# A minibinder against 4a-hydroxytetrahydrobiopterin dehydratase

The binder covers a helical patch, the C-terminal strand and nearby loops of 4a-hydroxytetrahydrobiopterin dehydratase from Ochrophyta. Its sheet lies against the patch, and its third strand pairs with the target's terminal strand. All structures and binding changes here are computed, not measured.

Target: MSDSTACPYVPPSKRDSSGNCVPCESLDPSSLMSTPNLEAAVNSECPLWKIKFDSGFNRLSREYTAKNFLTAMKSLNDIGEICESRSHHADLHLTSYRNVEIVVYTHSVKGVTRNDVELCKKLDEEVKVGYSPKWLKEHPEAVGTEAPKAPPKESSA

Starting binder: NGFILVEMPRRIFVVKDMESEEDKRKMELIYRLVIRYLRRRGIRFRVRFYEFEDDDEEGEEHVLIISIRLAEDDEEAHRRLARFIRRIARRFQ

Folding the sequences together gives this model.
């Protein structure tokens, strides 16, 4: 029996201002991104994320090492607030007290949709992380998402 | 120790462990020379110079990173810039 014929509960954040249920286009399996399209999107729009294939479907994963436990927890709280405000949740993993992994995918269609990529972009834009400098030395591409106490020197043209 | 270049499409990062103020002065020189290089060639860019220090991690880490982003995906310009930076870094070794 398909669970798609039963919609017993729609969370308030999934409803418009009139209280009506707003269907999520990503709940349809046709909303899954093809691997080539997903690779192109990740490379151009959220390159800090990696595509991981596991248990038969793609997921987006971003990993980092924070400076310490409280800094890791702060980053997870900031991520959680954004996910909650968008009614779009991620799996959050904290191991070895400061190693973080964020995993984004759409559970109902078991894969990655455009909405998932948009969440990753939003997280990269809004969440600044106090990275371990040792980790950052090995992953300098993450510097734009660091939470500096003072702005870096900058020049552009 | 030496300078590490990490290259990605339209991006170059120059990474250095800061063991002395001399290392910072060398990185500041690279920063200025890269900016002059790019401006003289009319290449659109964004360059940032970061300094990170961690007193809480085992052993003190103090790292300097120059992040270079080129507006255009031009492999030849990228390759020439990387070569220029490596030449500067060799003079410091």

K67, N68 and residues numbered above 93 belong to the target; all others named belong to the binder. Each variant is made from and compared with the reference, the best design so far.

## 1. F45I+S67T

F45, in the third strand, rests against target S155, S156 and A157, while binder S67 grazes V143. F45I+S67T is expected to weaken binding greatly, so the starting design remains the reference. I45 keeps only its contacts with A157, and T67 meets V143. Lost packing may contribute, but neither edit is tested alone.

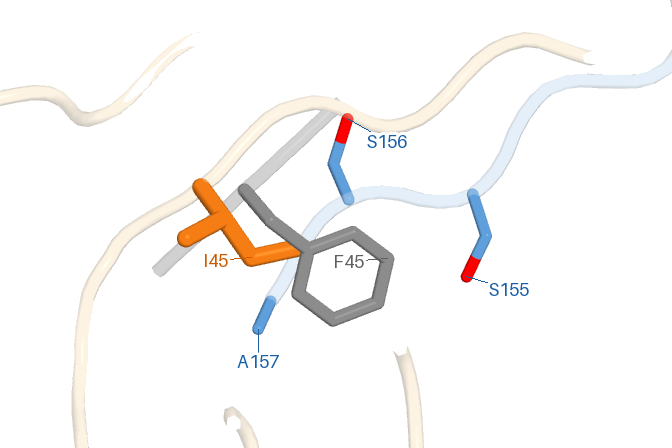
F45I beside target S155, S156 and A157, with the old side chain gray, the new one orange and target residues blue. In every panel, a dashed line is a polar contact in that particular model; the text counts only contacts that most of the models share.

## 2. V15F+Y31F+R39K+R44K

V15 touches target K137 and P140, Y31 and R39 hydrogen-bond to the E154 backbone and S155 respectively, and R44 touches A157. If these edits are made, binding is likely to be much poorer, and the reference stands. The binder cannot be placed reliably. Crowding at position 15 and loss of the tyrosine hydroxyl are possible causes.

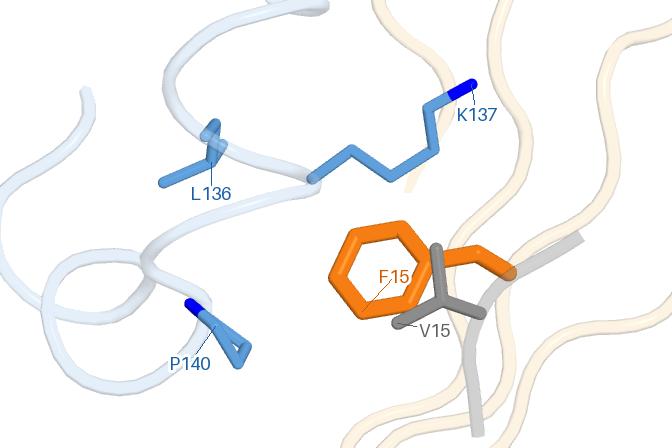
V15F with target L136, K137 and P140.

## 3. F45S+V47L

F45 and V47 make backbone hydrogen bonds to target A157 and S155. If F45S+V47L were made, binding would probably be about the same, so neither is kept. S45 loses the ring's packing, but both backbone bonds survive and Y31 shifts its hydrogen bonding to S155. Strand pairing uses the main chain, which may explain the tolerance.

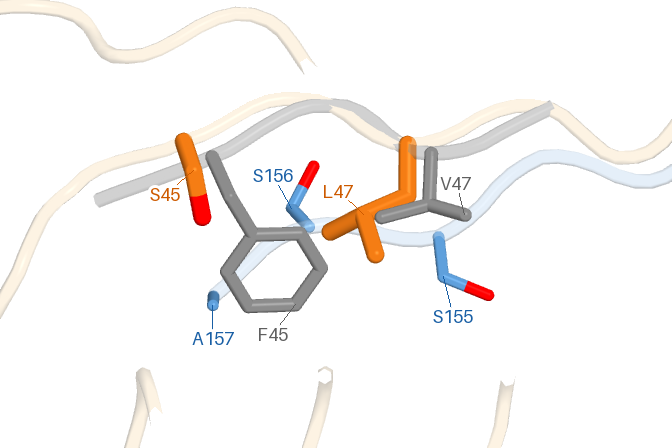
F45S+V47L with target S155, S156 and A157.

## 4. D17I+Y50S

D17 forms a salt bridge with target K137, and Y50 lies against V143 and P152. The predicted effect of D17I+Y50S is to weaken binding sharply, and the pair is dropped. No dependable complex emerges. Removing a charge pair and a broad aromatic surface together plausibly takes away too much support.

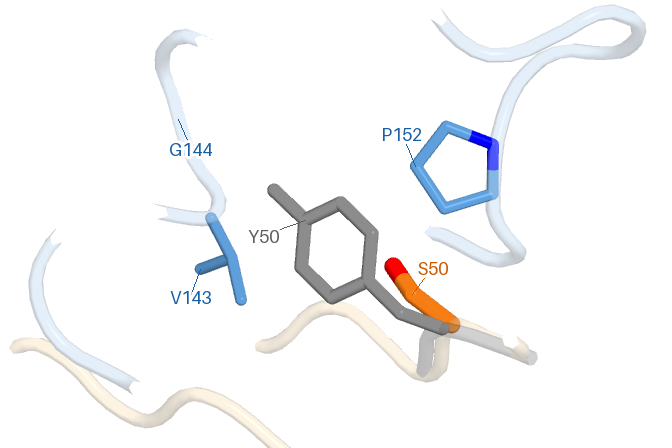
Y50S, overlaid on the earlier pose, with target V143, G144 and P152.

## 5. E28K+F45K+R48P+D54R

E28 and R48 form salt bridges with target K153 and E154, F45 covers the terminal strand, and loop residue D54 touches K67 and P133. These edits are expected to weaken binding greatly and are discarded. The binding geometry is uncertain. The charge reversals may repel target lysines, and proline may distort the pairing strand.

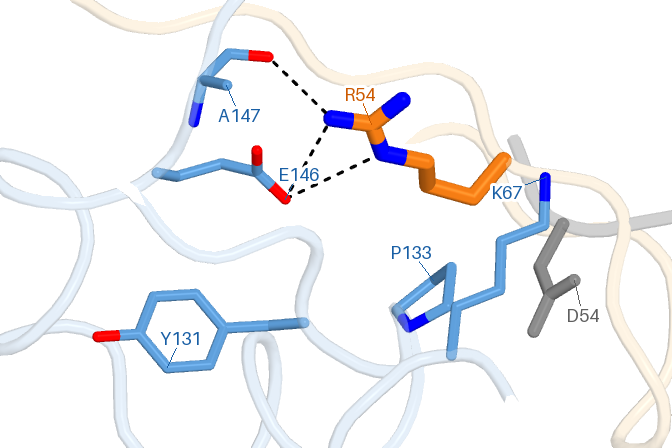
D54R with target K67, Y131, P133, E146 and A147.

## 6. R39M+R46F+F49W+Y50F

R39 bonds to target S155; along the third strand, R46 touches E154 and S156, F49 touches K153, and Y50 touches V143 and P152. If these edits are made, binding is likely to be poorer, so the reference stays. The new aromatics keep the old partners, but M39 disengages and the E28 bridge to K153 disappears. Polar losses along the terminal strand may outweigh new bonds from the binder's loop.

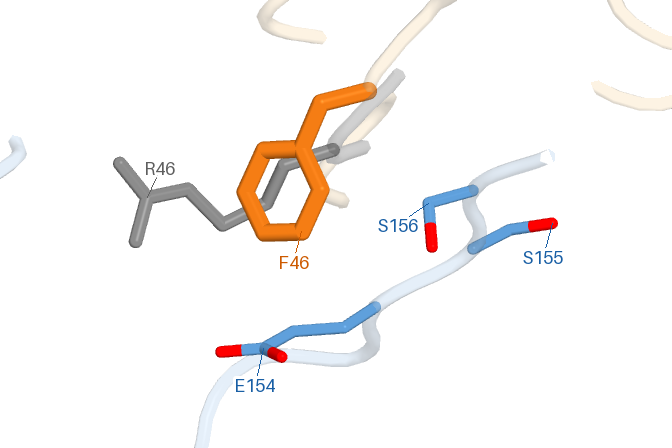
R46F with target E154, S155 and S156.

## 7. D17N+F45M+V47A+E61L

D17 and E61 both form salt bridges with target K137, while F45 and V47 pair with the terminal strand. If these edits were made, binding would probably be compromised, and they are set aside. The backbone pairing persists, N17 still touches K137, and L61 meets P133 and K134. Losing both bridges to K137 is a plausible cause.

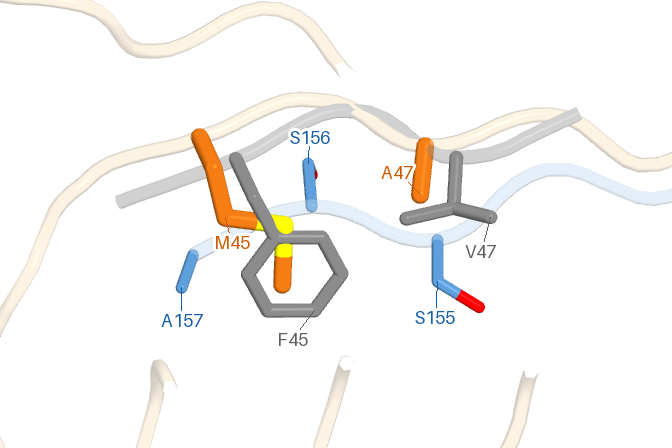
F45M+V47A with target S155, S156 and A157.

## 8. F13V+V15M

In the second strand, F13 covers target P140 and E141, and V15 touches K137 and P140. What F13V+V15M does to modelled binding is weaken it, leaving the reference in place. V13 contacts V143 and M15 keeps only K137. Neither now covers P140, suggesting that nonpolar packing around this proline matters.

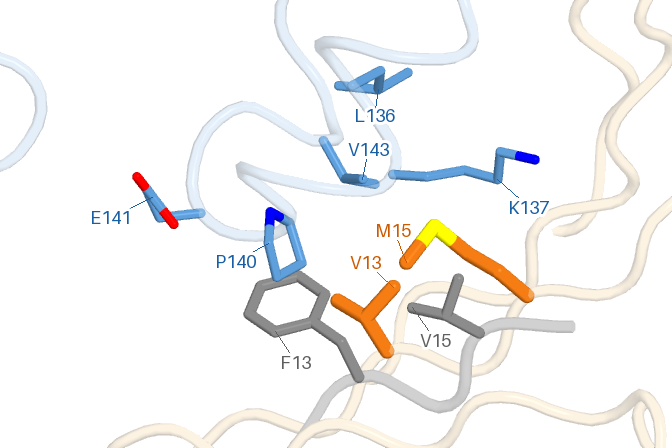
F13V+V15M with target L136, K137, P140, E141 and V143.

## 9. F49W+F52Y

F49 pairs with the backbone of target K153, and F52 sits among P133, L136, V143 and E146. F49W+F52Y is expected to weaken binding and is not retained. Y52 gains a hydrogen bond to E146 but leaves P133, while W49 trades K153 for P151. Disturbed strand pairing may be responsible, although W49 preserves that pairing in variant 6.

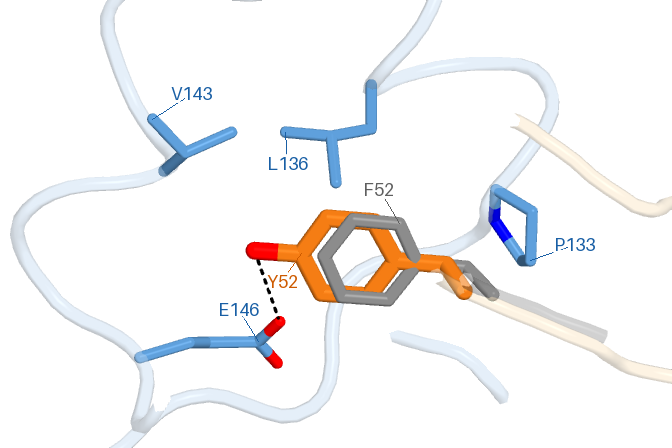
F52Y with target P133, L136, V143 and E146.

## 10. R39K+F52V+G59E+S67D

R39 bonds to target S155, F52 lies on the helical patch, loop residue G59 has no stable partner, and binder S67 grazes V143. If these edits are made, binding is likely to be better, and this variant becomes the reference. V52 keeps P133, L136 and E146, D67 meets V143, and the E53 backbone bonds to target K67. K39 only brushes S155, and E59 makes no lasting contact. Valine's preference for strands, or added negative charge near target lysines, could help, but no edit is isolated.

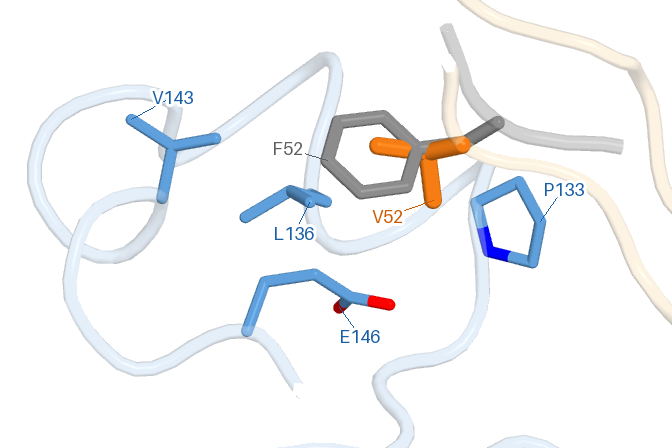
F52V with target P133, L136, V143 and E146.

## 11. R46K+R48G

R46 touches target E154 and S156, and R48 forms a salt bridge with E154. If R46K+R48G were made, binding would probably be compromised, so variant 10 remains the reference. K46 keeps only S156, and G48 makes little contact. Glycine removes the bridge and may also loosen the strand.

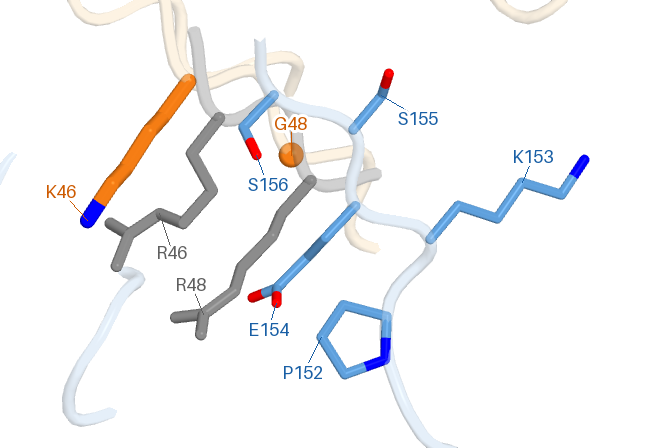
R46K+R48G with target P152 through S156.

## 12. E60Q+D67L

Loop residue E60 has no stable partner, and binder D67 rests on target V143. The predicted effect of E60Q+D67L is to leave binding about as it is, and the reference is unchanged. Q60 stays unengaged, L67 still meets V143, and R46 gains a bridge to E154. Binder position 67 therefore seems not to require a charge.

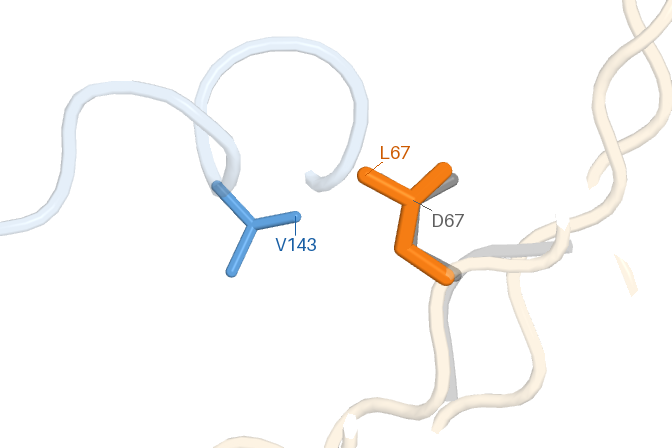
D67L with target V143.

## 13. R44E+R46W

R44 touches target A157, and R46 lies along E154 and S156. R44E+R46W is expected to weaken binding greatly and is dropped. Neither new residue holds a target contact. Replacing two positive charges with an acid and a bulky ring may suit the neighborhood of acidic E154 poorly.

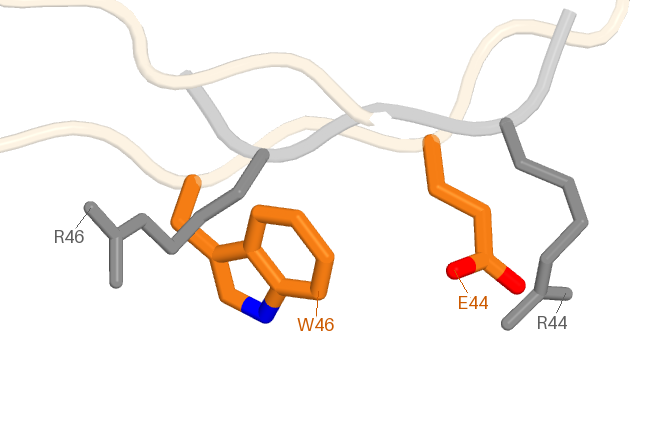
R44E+R46W, with the old binder overlaid on the new pose and no target residue near enough to draw.

## 14. D54G+A71E

D54 touches target K67 and P133, while A71, in another loop, has no stable partner. If D54G+A71E is made, binding is likely to be better, and both edits enter the reference. G54 makes only glancing contact and E71 none that lasts. However, D55 now touches target K67 and replaces D56 in bonding to N68, and E58 bonds to Y97. Glycine's flexibility may let this acidic loop settle, though E71 could also contribute.

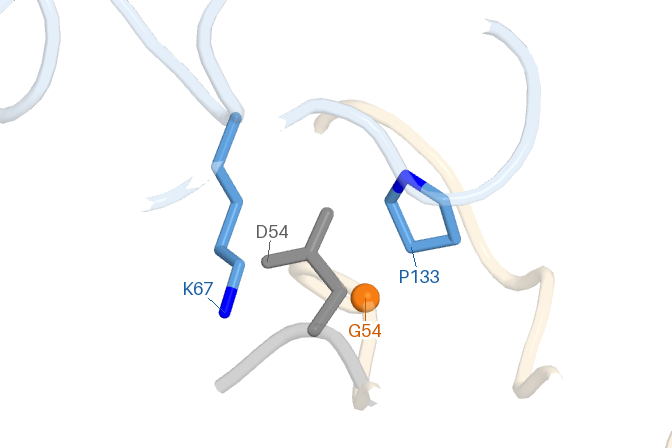
D54G with target K67 and P133.

## 15. F13V+Y31F+I35V+V52I

F13 covers target P140, E141 and V143, and V52 touches P133, L136 and E146. In the binder's first helix, Y31 bonds to the E154 backbone and I35 touches S155. If these edits were made, binding would probably be severely compromised, so variant 14 remains the reference. I52 adds P148 and V35 keeps S155, but V13 retains only P140 and F31 cannot make the hydrogen bond. Those losses may dominate.

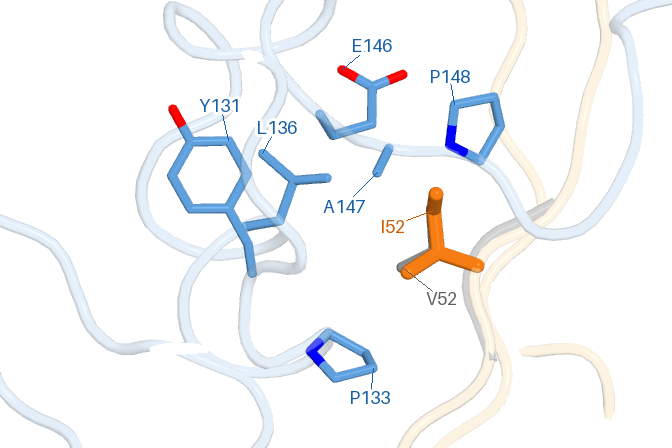
V52I with target Y131, P133, L136, E146, A147 and P148.

## 16. V6I+R44E+F45Y+F49H

V6, in the first strand, touches target P140, R44 grazes A157, and F45 and F49 pair with the terminal strand. What these edits do to computed binding is weaken it greatly, and none is kept. Without a reliable placement, contacts cannot explain the result. R44E also appears in variant 13, making it a suspect.

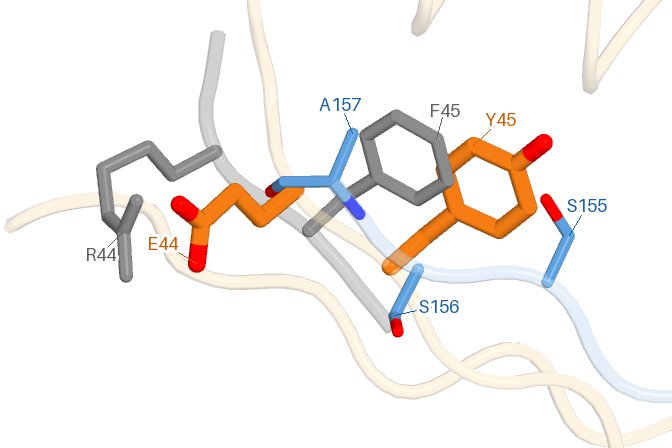
R44E+F45Y, overlaid on the earlier pose, with target S155, S156 and A157.

## The resulting design

Variant 14 is the best overall and is predicted to bind far better than the start. It carries R39K+F52V+D54G+G59E+S67D+A71E. In this complex E59, initially unengaged, forms a salt bridge with target R98 and hydrogen bonds with S132 and the K134 backbone.

Final binder: NGFILVEMPRRIFVVKDMESEEDKRKMELIYRLVIRYLKRRGIRFRVRFYEVEGDDEEEEEHVLIIDIRLEEDDEEAHRRLARFIRRIARRFQ

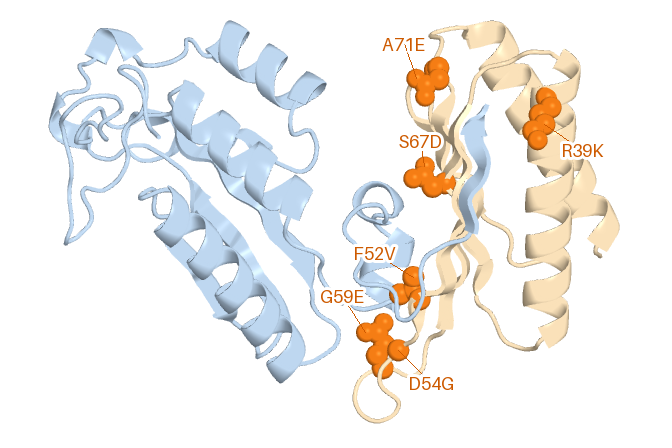
The final complex, with the target pale blue, the binder pale orange and side chains that differ from the start as orange spheres.

## What this target wants

Because every variant combines edits, preferences at single positions are inferences. Along the target's terminal strand, the predictions favor backbone pairing through binder positions 45, 47 and 49, supported by the Y31 hydroxyl and complementary charges: E28 for K153 and R48 for E154. Some side-chain changes at 45 and 47 are tolerated.

On the helical patch, they favor nonpolar cover from F13, V15 and Y50, with valine sufficient at 52 and acids at 17 and 61 facing K137. They also favor a flexible acidic loop, with glycine at 54 and D55, E58 and E59 reaching target N68, Y97 and R98.

The predictions argue against shrinking the rings at 13 and 50, placing glycine or proline at 48, introducing tryptophan at 49 or an acid at 44, and removing the acids that pair with the target's lysines.